The binder covered a largely helical surface of a DUF4197 domain-containing protein from Hymenobacter, where nonpolar side chains lay among charged and polar ones. The target sequence may represent a single domain of that protein, and the binder was a three-helix minibinder of 67 residues. All structures and binding effects described here were computed, and however plausible, none was measured.

Target sequence: MKVWLTAAAFSLLLLARPAAAQDLGGALDLPMLGRDLAMSAAIRADAERRAKEMGVTLDASKTSSKTTAATKAASSNVRFTYTPNHNLRQQTVNNFAGRLQGNSPALAQALRASFGPGGQADYSRLYTAGLKGSGFQDNDAASALASFMEVAYVVVNNVQDTKSITPAVDRGLRQQMAGLLSQHPAAKSPTQLAQLGEELKLQTVILMSGWQESQQTGKSAAYHSSISQSFNKQFGLDLTQVRLTEKGFVPK

Starting binder: MTEEEKKEFKKEFRKKLSEKLDELENEEGLSPFEFFRGFFEVYNDAFEYFKEQGVDSELEAIAFLFS

Predicted structure:
């Protein structure tokens, strides 16, 4: 079995385990959140932006008042920042490792030791360091969602020139994701927001690990195909049908 | 590899990871993708070494390096 296939299978196990995602917050269903938010709100937000640019008023029956209010709230006053703590970070890693326990108990134990606070691959330290020079904010659930979606886009589309993903692109994507997140029940609960944000940081680090290995081995085609299939199944979004811009995802 | 050789390799590997992370955290102008590439290259190099040494299970080698 080739190394990149093992790492890709590891990353897919995380994305294909919706029961494990439900354990993180009780009320949080990370796969369903991604699908409903990305597919529905991206299409509506893009249509609304284009209509405003052309001076055309959208049909009220097609544009929900909730979506319009969420876009305005995301652009004006809604805050998605949170304060993590040691226990939350440890719980995030433990829930992640628990998703692997049945299939790979030795790996699950290793990841509890490595990715947790003070570990050699402490996900929070890696995430924070990786944000340097980006357009994202640390401890911000909208940035964490945007980071996750951006890495998924890079993987699915096998993006080789990552220099084209600038801080301005990051900020635009974050604003788009803030609009989506404002419609989610987690936006009303500081506890659920923090749980979601930390899970998204961990998932971002995991996707980057698998993607970097696939690039080094020259076997990225199977990796991005597997991630694309799982992401489309879990999130209901075909990232091959969008492009990433300074205004977030837009239709090709 | 003997168990003692694995134990010594893991010590050096952890030292290399710590040094690499400190280097990357202090380097200016890295994109997030360049940062993560640099860090996880240490893992990938170690895994290629284990593969060359005839490690029986690729998954066990990965679990060992992440432990």
């Amino acid at each position: 079995m080739k190394v990149w296939l093992t790492a890709a299978a590891f990353s897919l196990l995380l994305l294909a385990r919706p029961a494990a995602a439900q354990d993180l917050g009780g009320a949080l269903d990370l796969p369903m959140l991604g699908r409903d938010l990305a597919m529905s709100a991206a299409i509506r937000a893009d249509a609304e932006r284009r209509a405003k640019e052309m001076g055309v008023t959208l049909d009220a029956s097609k544009t929900s008042s909730k979506t319009t209010a969420a876009t305005k709230a995301a652009s004006s006053n809604v805050r998605f920042t949170y304060t993590p703590n040691h226990n939350l970070r440890q719980q995030t890693v433990n829930n992640f490792a628990g998703r692997l326990q049945g299939n790979s108990p030795a790996l699950a134990q290793a990841l509890r030791a490595s990715f947790g606070p003070g570990g050699q691959a402490d996900y929070s330290r890696l995430y924070t360091a990786g944000l340097k020079g980006s357009g994202f904010q640390d401890n911000d659930a909208a940035s964490a969602l945007a980071s996750f979606m951006e890495v998924a886009y890079v993987v699915v589309n096998n993006v080789q020139d990552t220099k084209s993903i600038t801080p301005a692109v990051d900020r635009g994507l974050r604003q788009q994701m803030a609009g989506l997140l404002s419609q989610h029940p987690a936006a009303k609960s500081p506890t659920q927001l923090a749980q979601l944000g930390e899970e998204l940081k961990l998932q971002t680090v995991i996707l980057m690990s698998g993607w970097q290995e696939s690039q080094q081995t020259g076997k990225s085609a199977a990796y991005h195909s597997s991630i694309s299939q799982s992401f489309n199944k879990q999130f209901g979004l075909d990232l091959t049908q969008v492009r990433l811009t300074e205004k977030g995802f837009v239709p090709k | 590899m003997t168990e003692e050789e694995k134990k010594e390799f893991k010590k050096e590997f952890r030292k290399k990871l710590s040094e690499k992370l400190d280097e990357l955290e202090n380097e200016e102008g890295l994109s997030p993708f360049e940062f993560f590439r640099g860090f996880f290259e240490v893992y990938n190099d170690a895994f290629e070494y284990f593969k060359e040494q005839g490690v029986d299970s690729e998954l066990e080698a990965i679990a060992f390096l992440f432990s």

In the starting model, binder helix 1 ran past target Gln120, Arg125 and Leu126. Helix 2 reached from target Leu126 and Gly130 across to the helix spanning Val205 to Gln216, and helix 3 lay against target Ala106, Ala110 and Phe115. Each variant was made from, and compared with, the best design up to that point, called the parent sequence.

## Variant 1

The swaps Leu17Met, Asn44Gln and Glu48Thr were together predicted to weaken binding. In the parent, binder Leu17 in helix 1 rested against target Gln120. In helix 2, Asn44 formed a hydrogen bond with target Gln216, while Glu48 had no consistent partner. Glutamine keeps the amide of asparagine but holds it farther out, which may have spoiled that bond, and methionine is more flexible than leucine. The variant could not be placed reliably on the target, however, and the loss could not be assigned to one swap.

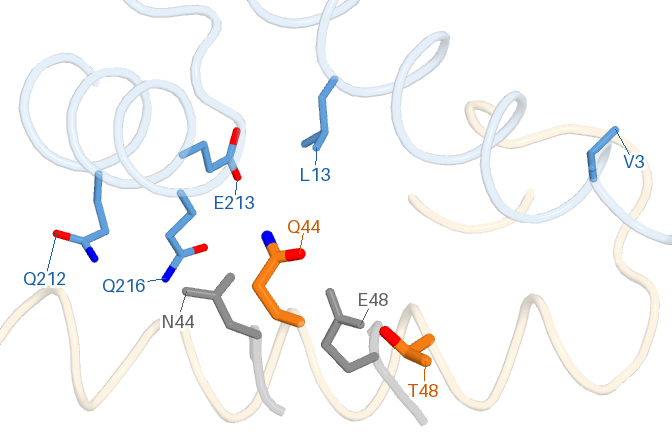
Asn44Gln and Glu48Thr near target Leu13, Gln212, Glu213 and Gln216, with old side chains in gray, new ones in orange and target residues in blue. The close-ups each come from a single predicted structure, whose polar contacts are dashed; some don't hold up in repeat predictions, and the text doesn't count them.

## Variant 2

Phe33Arg was predicted to destabilize the complex severely. Binder Phe33, near the start of helix 2, had occupied a mostly nonpolar pocket formed by target Val154, Thr162, Met208 and Trp211. No dependable binding mode emerged with arginine, probably because a flexible, charged side chain is costly to bury and fills such a space less well than a phenyl ring.

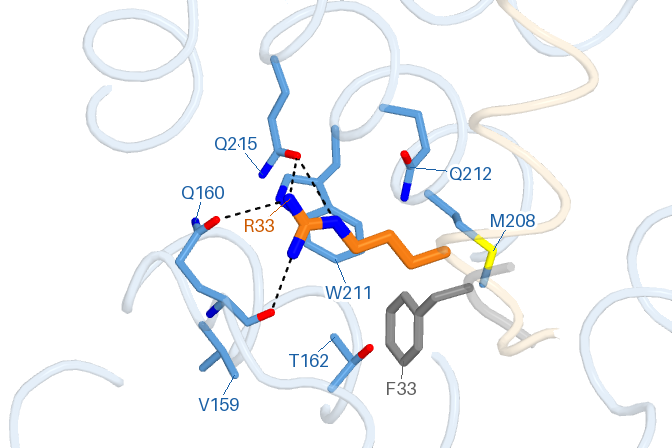
Phe33Arg with target Thr162, Met208, Trp211 and Gln212.

## Variant 3

A variant carrying Pro32Ser, Phe33Lys and Glu58Val scored far below the parent sequence. Binder Pro32 had sat against target Gly130, and Glu58 in helix 3 had no regular contact. The new contacts were uncertain, but lysine again put a positive charge in place of the ring beside target Met208 and Trp211. That was the likeliest cause, although the other swaps may have contributed.

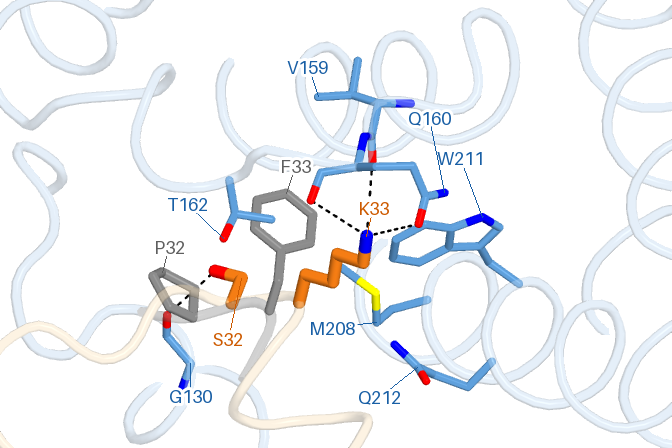
Phe33Lys and Pro32Ser with target Gly130, Thr162, Met208 and Trp211.

## Variant 4

Phe13Lys, Arg14Tyr and Glu41Asn were predicted to be highly damaging in combination, and left the binder's position unresolved. In helix 1, binder Arg14 had hydrogen-bonded to target Gln120, which Phe13 only grazed. Glu41 in helix 2 lay at the edge of contact with target Gln216. Tyrosine may have been too rigid to stand in for arginine, and lysine at position 13 may have disturbed the binder's own packing, but these effects were not separated.

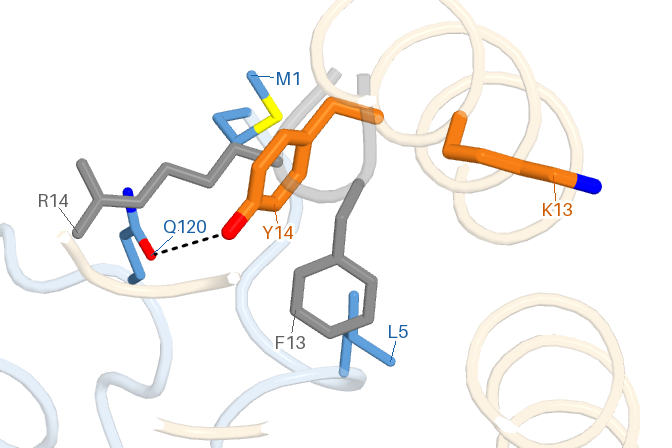
Arg14Tyr and Phe13Lys with target Met1, Leu5 and Gln120.

## Variant 5

The single swap Leu30Phe was predicted to weaken binding greatly. Binder Leu30, in the loop between helices 1 and 2, had only brushed target Lys132, so its contacts did not explain why the complex became poorly defined. The larger ring may have crowded the loop that leads into binder Pro32 and Phe33.

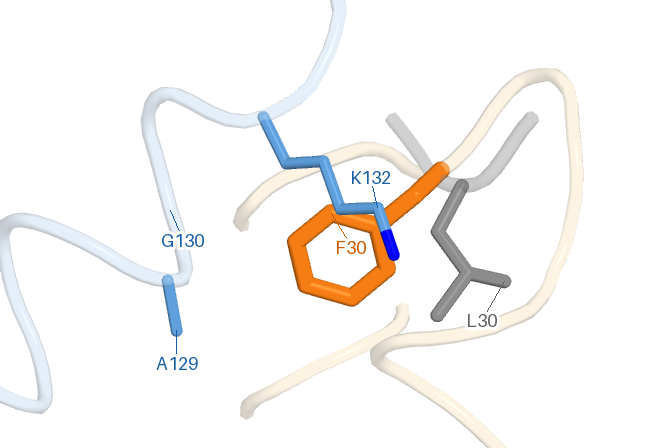
Leu30Phe beside target Ala129, Gly130 and Lys132.

## Variant 6

With Phe33Gln, the design scored far below the parent sequence. Glutamine is uncharged, yet it too gave no trustworthy placement for the binder. Charge alone therefore seemed insufficient to explain the results at this position. A polar amide was presumably a poor substitute for the ring against target Val154, Met208 and Trp211.

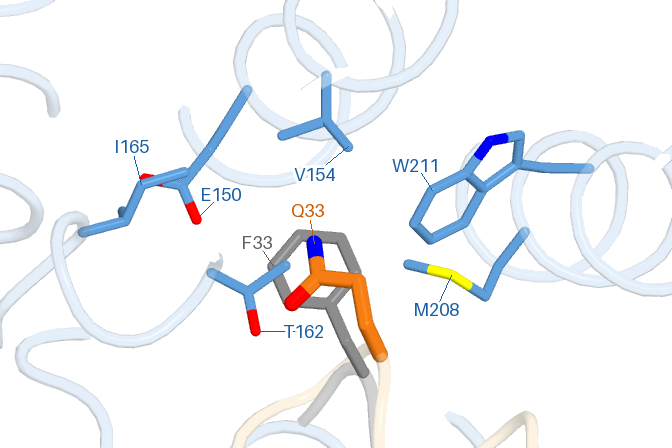
Phe33Gln among target Val154, Thr162, Met208 and Trp211.

## Variant 7

Phe33Leu was predicted to destabilize the complex strongly. Leucine preserved the nonpolar character of binder position 33, but the model no longer settled on a clear arrangement. Taken with the arginine and glutamine results, this suggested that the pocket beside target Trp211 needed the size and flat aromatic face of phenylalanine as well as its hydrophobicity.

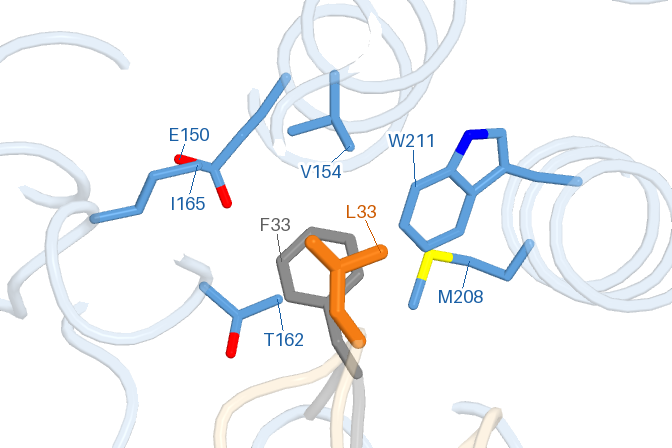
Phe33Leu among target Val154, Thr162, Met208 and Trp211.

## Variant 8

Combining Leu30Phe, Lys51Thr and Glu58Asp was predicted to be very damaging. Neither binder Lys51 in helix 2 nor Glu58 in helix 3 had engaged the target consistently, and the variant's own interface could not be established. Leu30Phe had produced a large loss by itself and could account for this one. The other swaps evidently did not rescue it.

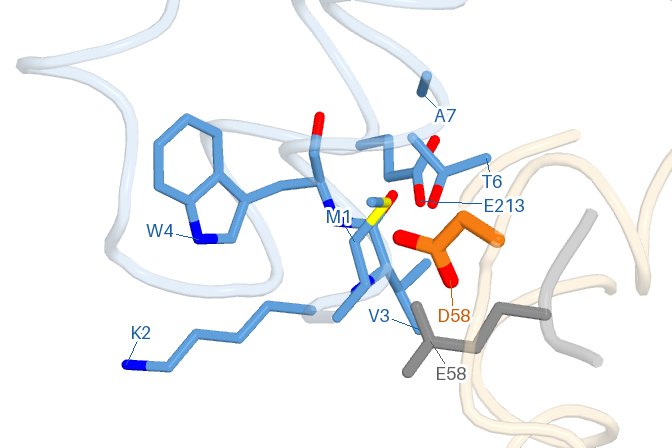
Glu58Asp, with the variant laid onto the parent's pose, near target Trp4, Thr6 and Glu213.

## Variant 9

Phe36Tyr, Phe39Tyr and Glu48Lys, all in helix 2, were together predicted to strengthen binding greatly. Binder Phe36 had lain against target Leu126, Val205 and Met208. Tyr36 kept the Val205 and Met208 contacts, reached Gly130 and formed a hydrogen bond with the backbone of Leu126. Binder Tyr39 stayed on target Leu126 but lacked the Ala121 contact made by Phe39. Lys48, like the glutamate before it, had no lasting partner.

The binder also shifted. Its Pro32 met target Ser134 and its Phe40 met Gln212, while its Leu17 left Gln120 and its Glu58 approached the similarly charged Glu213. The tyrosines retained aromatic packing while adding polar tips, and the lysine altered the binder's surface charge, but this variant could not show which change mattered. It became the parent sequence, with all three swaps carried forward.

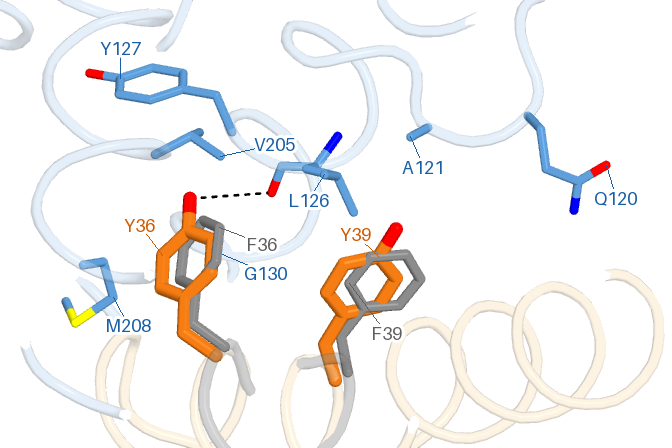
Phe36Tyr and Phe39Tyr with target Ala121, Leu126, Gly130, Val205 and Met208.

## Variant 10

The set Leu30Ala, Tyr36Leu and Asp56Phe scored far below the new parent sequence. Binder Leu30 had made only glancing contact with target Gly133, and Asp56, in the loop before helix 3, had no steady partner. Leucine at position 36 removed both the ring that lay on target Gly130, Val205 and Met208 and the hydroxyl that could bond to the Leu126 backbone. An underfilled interface was a reasonable explanation, though the binding mode was uncertain and either loop swap could have shared responsibility.

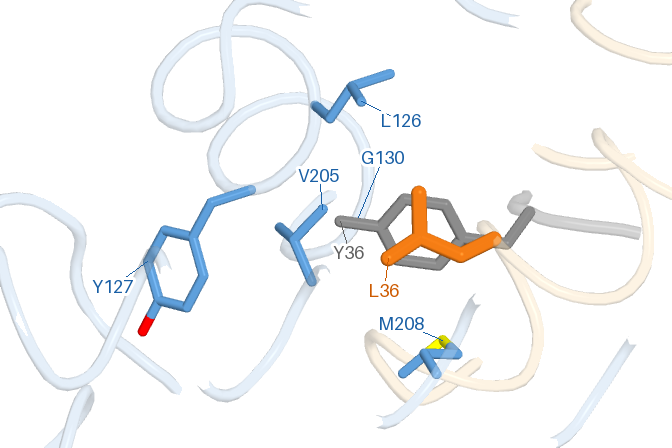
Tyr36Leu with target Leu126, Gly130, Val205 and Met208.

## Variant 11

Leu21Gly, Glu34Asp and Ser57Trp were jointly predicted to destabilize the complex by a wide margin. Binder Leu21 in helix 1 had rested on target Arg125 and Leu126, and Glu34 in helix 2 had formed a salt bridge with target Lys163. Ser57, in a loop, had no persistent contact. Glycine removes the packing side chain and tends to loosen a helix, while aspartate has less reach for a salt bridge. Either could have mattered, as could the bulky tryptophan, but no reliable model was available to distinguish them.

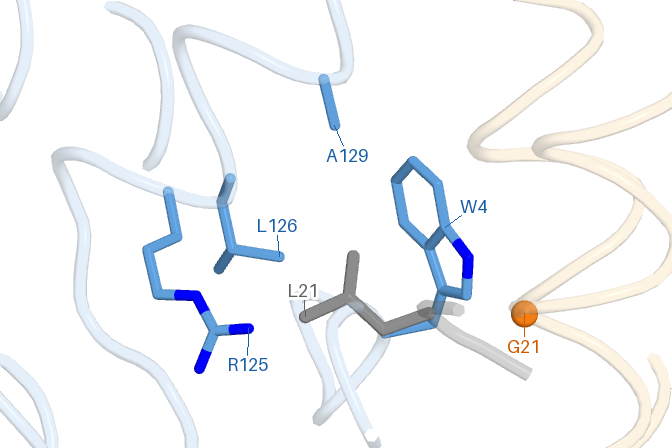
Leu21Gly with target Trp4, Arg125, Leu126 and Ala129.

## Variant 12

Tyr36Phe, which restored the original residue, was predicted to stabilize the complex. The hydrogen bond to the target Leu126 backbone disappeared, and binder Phe36 nestled against Leu126, Gly130, Val205 and Met208. The binder shifted again, bringing its Phe33 against target Val151, its Arg37 against Trp211 and its Leu59 against Phe10.

The hydrogen bond may not have repaid the cost of burying a hydroxyl in nonpolar surroundings. The gain in variant 9 thus appeared to come from Phe39Tyr, Glu48Lys or both. This variant became the parent sequence and retained those two swaps.

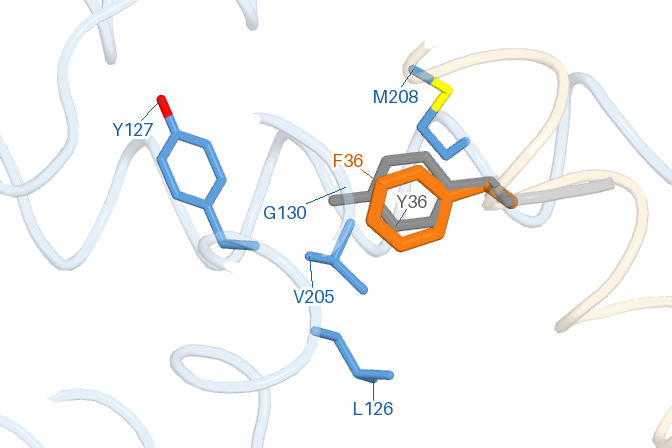
Tyr36Phe with target Leu126, Tyr127, Gly130, Val205 and Met208.

## Variant 13

Phe47Val was predicted to weaken binding. Neither residue at this helix 2 position contacted the target consistently, so the effect seemed indirect. The binder moved, gaining a contact between its Phe40 and target Val205 and a hydrogen bond between its Asp45 and target Gln216, but its Leu59 lost touch with target Phe10. Valine is smaller and less suited to helices, and may have altered how the binder's helices supported one another.

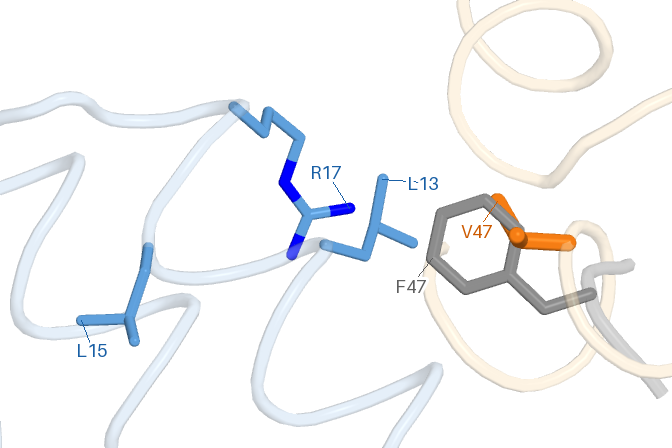
Phe47Val with target Leu13, Leu15 and Arg17.

## Variant 14

Glu27Asp was predicted to be severely damaging. Binder Glu27, in the loop after helix 1, had made only marginal contact with target Lys132, and aspartate kept its charge while shortening the side chain. The binder nonetheless lost its well-defined position, a result the contacts did not explain.

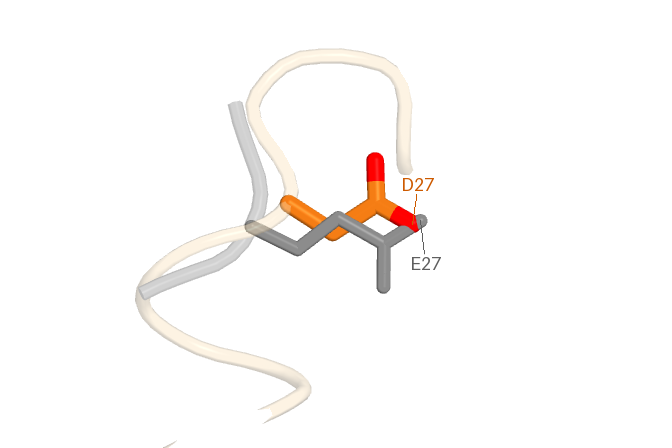
Glu27Asp, with no target residue close enough to be drawn.

## Variant 15

The variant with Arg14Asn, Phe33Arg and Glu41Lys scored far below the parent sequence and yielded no credible placement. Binder Arg14 had lain against target Gln120 with a backbone hydrogen bond, and Glu41 had skimmed Gln212 and Gln216. Binder Phe33 was by then enclosed by target Val151, Val154, Thr162, Ile165, Met208 and Trp211. Arginine at that position had caused a large loss alone in variant 2 and probably dominated here, although the other swaps were not isolated.

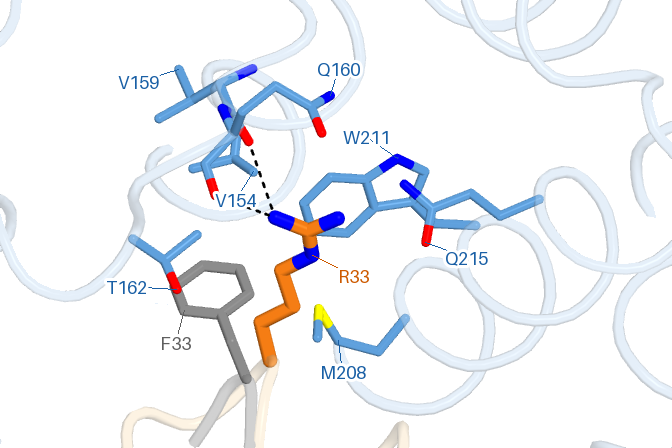
Phe33Arg with target Val154, Thr162, Met208 and Trp211.

## The final design and the preferences of the target

The best design overall was variant 12. It differed from the starting binder only by Phe39Tyr and Glu48Lys, had a confidently modelled interface and was predicted to bind much more strongly.

Final binder: MTEEEKKEFKKEFRKKLSEKLDELENEEGLSPFEFFRGYFEVYNDAFKYFKEQGVDSELEAIAFLFS

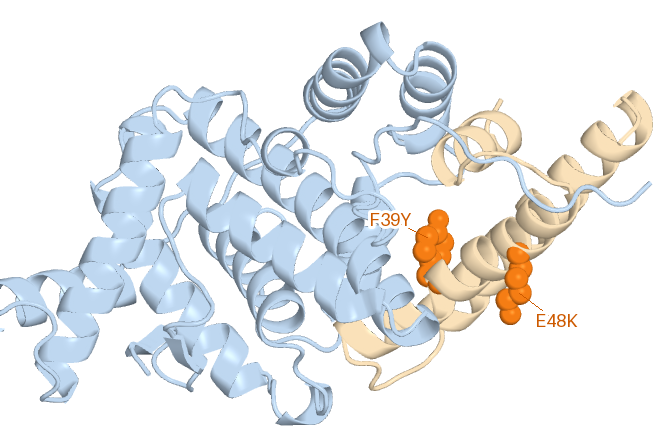
The final complex, with the target in pale blue, the binder in pale orange and the side chains that differ from the start as orange spheres.

The predictions favored an aromatic face on binder helix 2. The clearest preference was for phenylalanine at position 33, in the pocket lined by target Val154, Met208 and Trp211. At position 36, against target Leu126 and Val205, phenylalanine was preferred to tyrosine. Binder Tyr39, on target Leu126, and Lys48, with no steady contact, were supported only as a pair. Binder Phe40, never varied, extended the aromatic face onto target Met208, Ser209 and Gln212.

The flanking helices completed the modelled interface, though their contacts were not tested individually. Helix 1 supplied Arg14 to target Gln120, nonpolar Leu21 to Arg125 and Leu126, and acidic Asp22 and Glu25 for salt bridges with Arg125. Helix 3 laid nonpolar Leu59, Ile62 and Ala63 on target Leu107, and Phe66 on Phe115.

The predictions argued against charged, polar or smaller aliphatic side chains at binder position 33, and against a buried hydroxyl at position 36. They also favored keeping binder Glu27, Leu30 and Phe47, where single swaps were predicted to be damaging even though those residues had little or no contact with the target.